An arginine on one of the target's helices stood at the center of the site, met by tyrosine, asparagine and aspartate side chains from a nanobody. The target was an archaeal HTH dtxR-type domain-containing protein. Every structure and outcome described here was a model's prediction rather than a measurement.

Target sequence: MRKAKDYLLTIYTLQRKYKVARVRDVANYLGLTKAAVTITVKGLVRRGLVKHERYSYIELTPQGESLAVPLYTSAQRLAAIFRELGMSSAIARSTAEYIVVSAPGNVLSQFLTALEAFKKGG

Starting nanobody: QVQLQESGGGLVQAGGSLRLSCAVSGIIFSDAIMYWYRQAPGKQRELVAIISTTGSTYYADSAKGRFTISRDNTKNTVYLQMDNLKPEDTAVYYCNALNTNDDYWGQGTQVTVSS

Here is the predicted structure of the unmutated complex.
Amino acid sequence: MRKAKDYLLTIYTLQRKYKVARVRDVANYLGLTKAAVTITVKGLVRRGLVKHERYSYIELTPQGESLAVPLYTSAQRLAAIFRELGMSSAIARSTAEYIVVSAPGNVLSQFLTALEAFKKGG
Amino acid sequence: QVQLQESGGGLVQAGGSLRLSCAVSGIIFSDAIMYWYRQAPGKQRELVAIISTTGSTYYADSAKGRFTISRDNTKNTVYLQMDNLKPEDTAVYYCNALNTNDDYWGQGTQVTVSS
């Protein structure tokens, strides 16, 4: 499950930054081989989470977006907090993404609420 | 404990209809993508239908026009309405829930379509 979240978040992030997400771009972003990414993307296609035609970019389906968008939104919120705490943008982003794909959704929601409250009060 | 309990399977004549239900407990149902899969004897399990958290649907080619997936978030239940059933629809049908935590499977319900 964490592997799928990592890929869905990355595909959505690349689409937001560059309009498209290609296998090469996902591989570079995640530090993986194109072959490993292709295998995982085929699995996501079989689950109806992405579409990927040969020689084309990867597209999220509505089902894939329903998982990816909350992950992306949470990562943006958490990275912003980390930058305000003094982390570099690159480290803030990578740390936020790691936490977001690793934590259960309800745990992540409580964590963000607590951090935002602490920042205001503390 | 997470539980997915399918029901509504059985024996039906070709051309008939069945409605499968899957009651879900132990997770937040509204956050889960719901799937129906099926597996006929000697075949690989195949996707039948998907319904997203917002109600968007997808159907495998074999199901289009005959099957309808729906969900009722107040009852924590996903449905598969199967119309104009054919003998080739005979299979064990599995409910599957996917959220940001994990991937959960039901035990399956048998559908048998006689000619």
């Amino acid at each position: 499950m964490r592997k799928a979240k990592d890929y869905l978040l990355t595909i959505y992030t690349l689409q937001r930054k560059y309009k498209v997400a290609r296998v090469r771009d996902v591989a570079n972003y995640l530090g993986l081989t194109k072959a490993a990414v292709t295998i995982t993307v085929k699995g996501l296609v079989r689950r109806g989470l992405v579409k990927h035609e040969r020689y084309s970019y990867i597209e999220l389906t509505p089902q894939g977006e329903s998982l990816a968008v909350p992950l992306y939104t949470s990562a943006q919120r958490l990275a912003a907090i980390f930058r305000e705490l003094g982390m570099s943008s690159a480290i803030a982003r990578s740390t936020a993404e790691y936490i977001v794909v690793s934590a259960p959704g309800n745990v992540l929601s409580q964590f963000l609420t607590a951090l935002e409250a602490f920042k205001k009060g503390g | 404990q997470v539980q997915l309990q399918e029901s509504g399977g059985g024996l039906v004549q070709a051309g008939g209809s069945l409605r499968l239900s899957c009651a879900v407990s132990g997770i937040i149902f509204s956050d889960a993508i719901m799937y129906w899969y099926r597996q006929a004897p000697g075949k690989q399990r195949e996707l039948v239908a998907i319904i997203s958290t917002t109600g968007s649907t997808y159907y495998a080619d074999s199901a289009k026009g005959r099957f309808t997936i729906s969900r009722d978030n107040t009852k924590n239940t996903v449905y598969l309405q199967m119309d104009n059933l054919k003998p080739e629809d005979t299979a064990v049908y599995y409910c599957n829930a996917l959220n940001t935590n994990d991937d959960y499977w039901g035990q399956g319900t048998q559908v048998t379509v006689s000619s």

Numbered sequentially along each chain, that arginine was the target's R47. It formed hydrogen bonds with the binder's Y35, Y37 and N96 and a salt bridge with its D103. Each step was compared with the baseline, the best design up to that point.

The opening step was T57D, at a binder CDR2 threonine with no steady target contact. The model expected binding to hold, and the baseline stayed. The aspartate found no partner either, which probably explained the indifference.

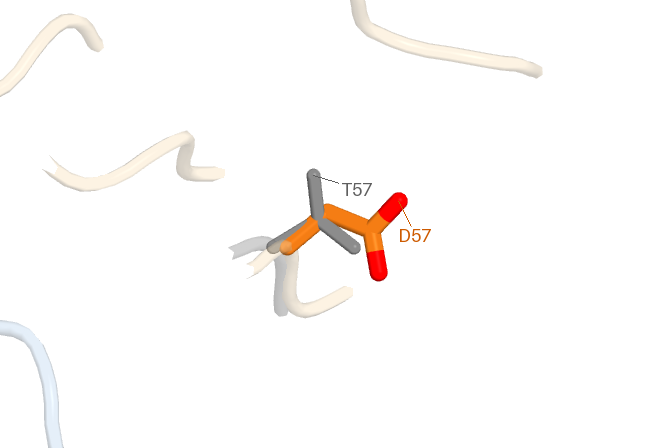
T57D, with the old side chain gray and the new one orange; target residues, blue in close-ups, lie too far away to be drawn. In every panel, a dashed line is a polar contact in that particular model; a bond that most other predictions lack is treated as absent in the text.

Next came Y35D and N99W. In CDR1, Y35 had lain against the target's R47 and hydrogen-bonded to its backbone, while N99 in CDR3 had grazed the target's M1 and L67. The predicted effect on binding was unfavorable. The variant could not be placed with confidence. Aspartate may have been too short to replace the ring, although the bulky tryptophan could also have been responsible.

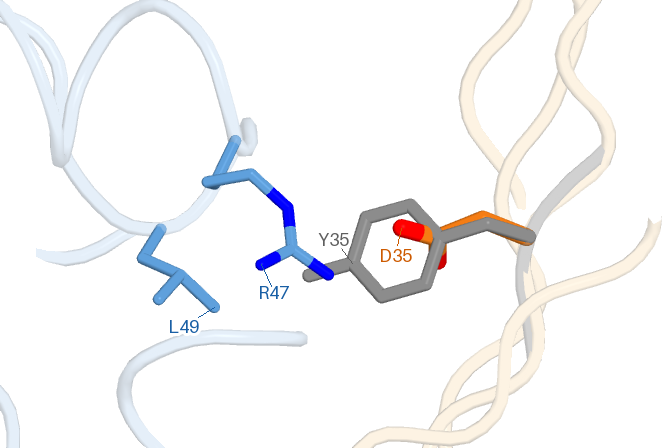
Y35D, overlaid on the earlier pose, with target R47 and L49.

S56G and N99T followed, removing a CDR2 serine that rested on the target's P62 and again replacing the lightly engaged N99. The predicted outcome was a loss of binding. No reliable pose emerged; glycine might have loosened CDR2, or a branched threonine might have strained CDR3.

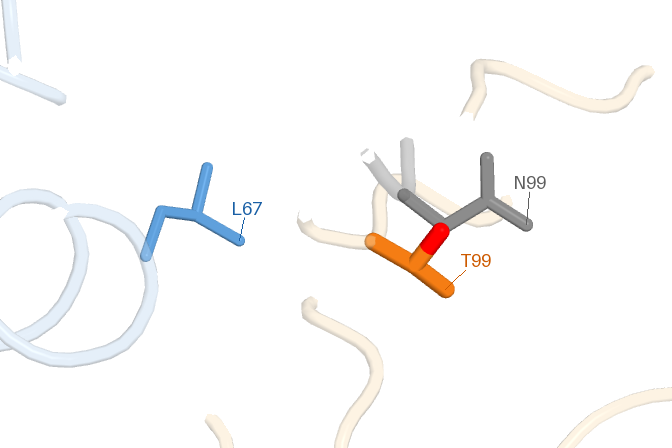
N99T, with target L67.

N96Q and D102S both fell in CDR3, where N96 had hydrogen-bonded to the target's R47 and D102 had brushed its M1. In terms of predicted binding, the pair was a setback. The binding geometry became uncertain. Glutamine kept the amide but extended it, possibly too far for the arginine, though the serine's part was unknown.

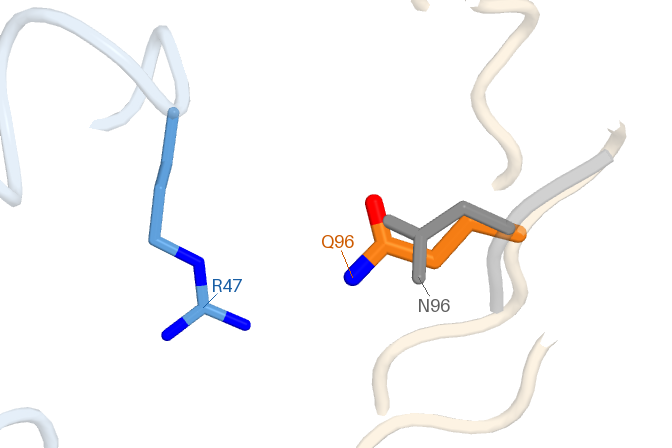
N96Q, with target R47.

The next step combined I50L, at a CDR2 residue lying against the target's Q63, with N99Y at the asparagine near its M1 and L67. These changes were predicted to weaken binding, and left no dependable pose. Every replacement of N99 had now accompanied a loss, but always alongside another change, so the altered branching at position 50 remained a possible cause. The starting design was still the baseline.

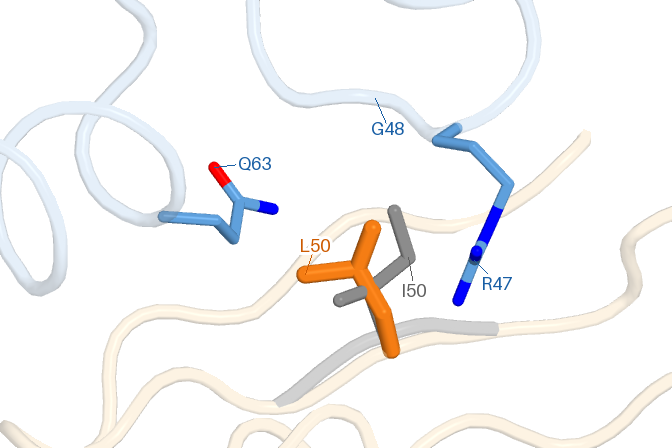
I50L, overlaid on the earlier pose, with target R47, G48 and Q63.

T57I and T100V exchanged two threonines for hydrocarbon side chains. T57 had no steady partner, whereas T100 in CDR3 leaned on the target's K5 and hydrogen-bonded to it through the binder's backbone. The model expected binding to rise, and both changes were carried forward. V100 kept those contacts and added the target's L71, while I57 only skimmed its Q63. A methyl in place of a hydroxyl plausibly suited the leucine and the lysine's aliphatic stem, though neither change was tested alone.

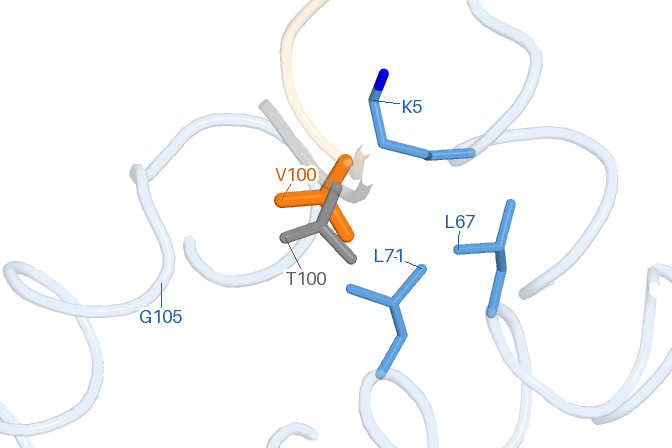
T100V, with target K5, L67, L71 and G105.

N101D altered a CDR3 asparagine that sat against the target's P104. The computed effect on binding was strongly favorable, and the variant became the baseline. D101 stayed on P104, formed a salt bridge with the target's K5 and hydrogen-bonded to the backbone of its G105. Nearby, the target's L67 traded contact with the binder's L98 for V100, and the binder's S56 gained a hydrogen bond to Q63. Since aspartate and asparagine are nearly the same shape, the gain most likely came from placing a negative charge beside the lysine.

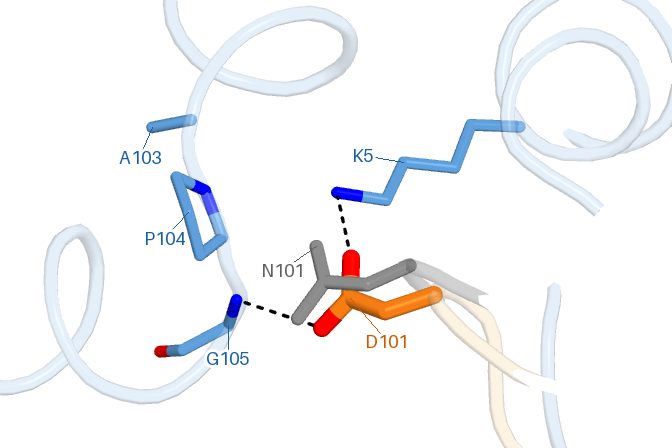
N101D, with target K5, A103, P104 and G105.

Y58N shrank a CDR2 tyrosine that had only just reached the target's Q63. The predicted outcome was no real change in binding, and the tyrosine was retained. Asparagine made the same faint contact, suggesting that the ring contributed little there.

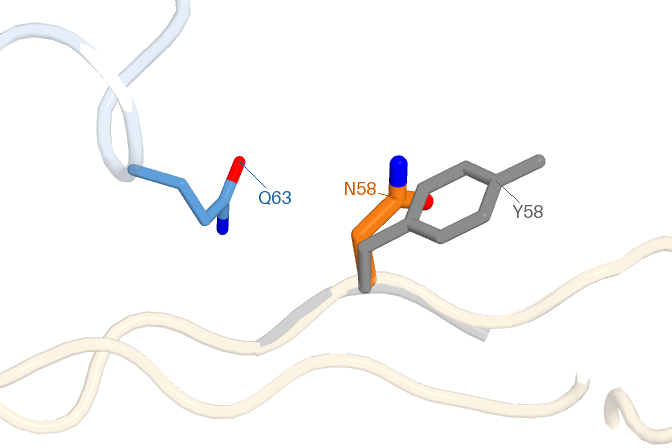
Y58N, with target Q63.

I50S and D101W replaced the isoleucine against the target's Q63 and the aspartate engaging its K5, P104 and G105. In predicted binding, the variant fell far behind the baseline. It had no trustworthy pose. Tryptophan could not form the salt bridge and serine offered less packing surface, so either could have contributed.

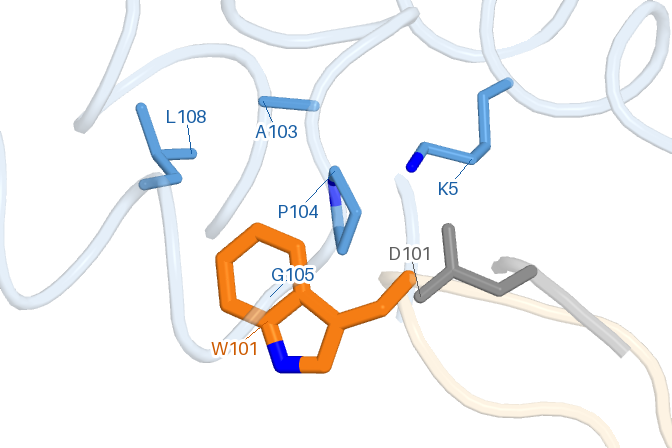
D101W, with target K5, A103, P104, G105 and L108.

In I57S and L98H, the old isoleucine had lightly touched the target's Q63, and the CDR3 leucine had packed against its M1. The pair was predicted to weaken binding greatly. The model could not settle on a placement. Histidine was the likelier cause, as a polar ring beside a methionine, but it was not isolated.

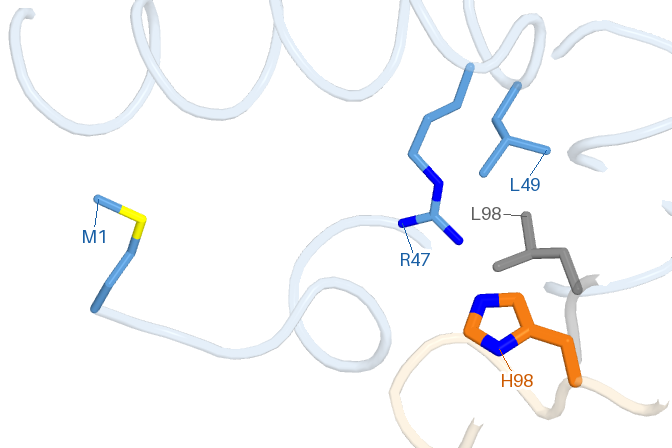
L98H, with target M1, R47 and L49.

V100S and D101G changed adjacent CDR3 residues: the valine nestled among the target's K5, L67 and L71, and the aspartate paired with K5. The model expected binding to fall steeply. No confident arrangement remained, presumably because nonpolar packing and charge pairing were removed together.

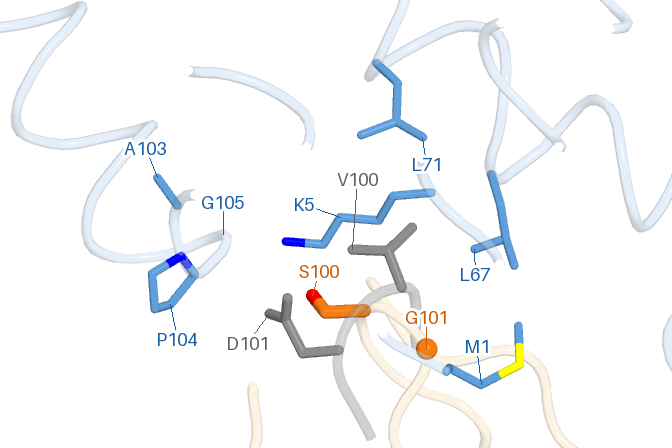
V100S and D101G, overlaid on the earlier pose, with target M1, K5, L67, L71, A103, P104 and G105.

V100D and D101T revisited the same valine and aspartate, moving the negative charge one position earlier. The predicted effect on binding was strongly unfavorable, and the pose was again uncertain. An acid merely near the target's K5 was apparently not enough: at position 100 it would have faced leucines, while threonine at 101 could not supply the salt bridge.

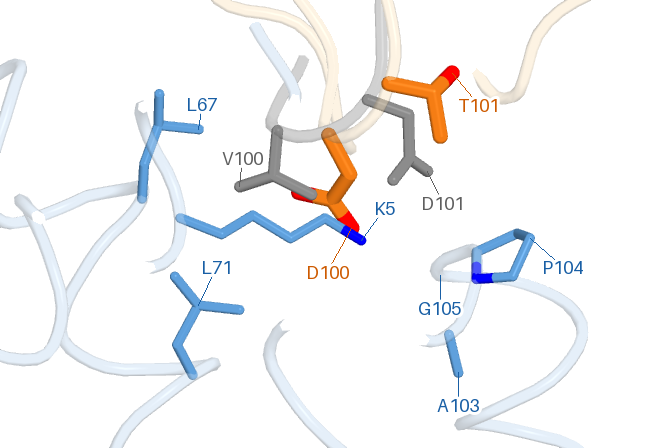
V100D and D101T, overlaid on the earlier pose, with target K5, L67, L71, A103, P104 and G105.

Y35E and S52H replaced the tyrosine on the target's R47 and a small CDR2 serine against its Q63. The predicted outcome was a large loss of binding, with no reliable placement. Both acids tried at position 35 had now appeared in losing pairs, hinting that charge could not substitute for the ring's packing and hydrogen bond. Histidine might also have crowded Q63. The N101D design remained the baseline.

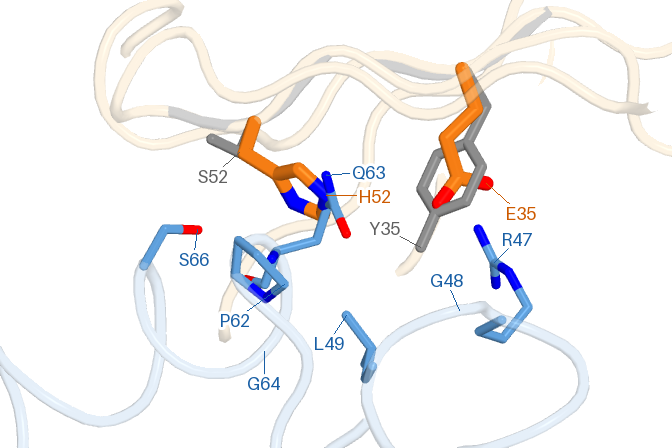
Y35E and S52H, overlaid on the earlier pose, with target R47, G48, L49, P62, Q63, G64 and S66.

I33V and D102Y came next. In CDR1, I33 had rested on the target's Q63 and L67, while D102 had brushed its M1. In terms of predicted binding, this was an improvement, and both changes joined the baseline. The new residues kept the same partners. Elsewhere, the binder's L98 gained the target's L49, while its V100 lost L67 and its S56 lost the hydrogen bond to Q63. These mixed shifts did not clearly explain the gain or show which change produced it.

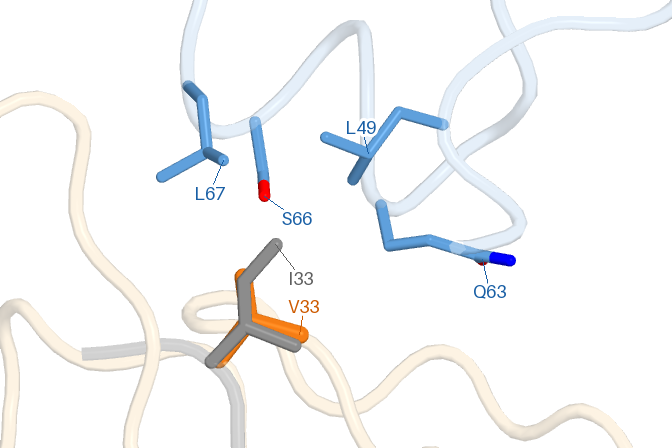
I33V, with target L49, Q63, S66 and L67.

Y58I and Y102L exchanged tyrosines that had faint contacts with the target's Q63 and M1, respectively. The changes were predicted to weaken binding greatly and were discarded. Yet I58 packed against Q63, and L102 still grazed M1. The binder's T53 gained the target's S66, and its L98 and V100 gained L67, although L98 lost R47. The contacts did not account for so large a decline.

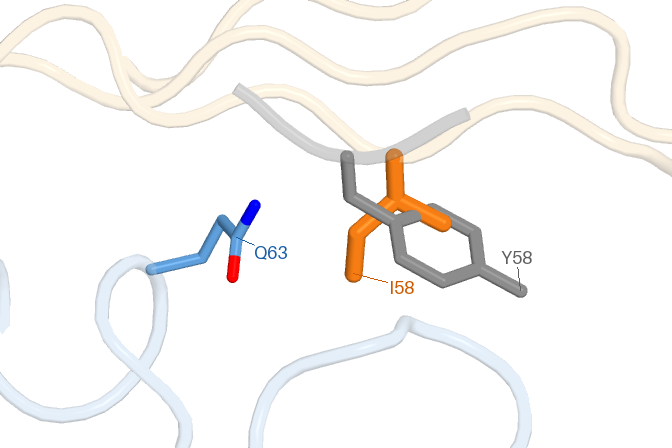
Y58I, with target Q63.

I57D replaced an isoleucine that by then had no steady target contact. The model expected binding to hold, and the isoleucine stayed. Aspartate likewise had no partner, though the binder's T53 came against the target's S66. This tolerance suggested that T100V had mattered more than T57I in their earlier pairing.

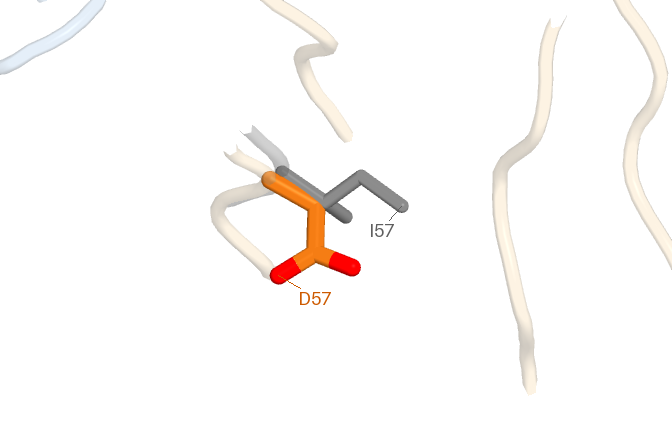
I57D, with no target residue close enough to be drawn.

The best design carried I33V, T57I, T100V, N101D and D102Y. It was predicted to bind far better than the starting nanobody, with a confidently modelled interface.

Final nanobody: QVQLQESGGGLVQAGGSLRLSCAVSGIIFSDAVMYWYRQAPGKQRELVAIISTTGSIYYADSAKGRFTISRDNTKNTVYLQMDNLKPEDTAVYYCNALNVDYDYWGQGTQVTVSS

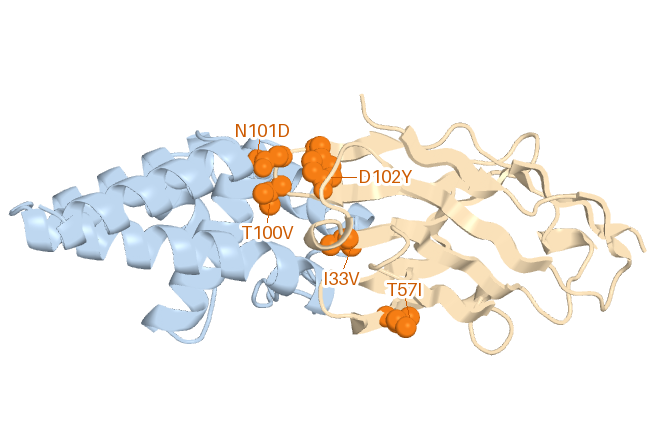
The final complex, with the target pale blue, the binder pale orange and the side chains that differ from the start as orange spheres.

The predictions favored a binder that engaged both of the site's basic anchors, K5 and R47, with nonpolar packing between them. The clearest preference was for aspartate at binder position 101, pairing with the target's K5 beside P104 and G105. Next to it, a small hydrophobic residue at 100 suited the target's K5 and L71, and leucine at 98 covered its M1, R47 and L49. The target's R47 was held by the binder's Y35, Y37, N96 and D103, a combination of aromatic packing, hydrogen bonds and charge. Along the target's Q63, S66 and L67, the favored design placed compact side chains: V33, I50, S52 and a hydrogen-bonding T53. Binder position 57 appeared permissive.

The predictions argued against giving up the acid at 101, putting polar residues at 98 or 100, or trading the tyrosine at 35 for an acid. They also counseled caution in changing the binder's I50, N96 and N99, or in making both 58 and 102 aliphatic. Because these warnings came from paired changes, the cost of each one alone remained uncertain.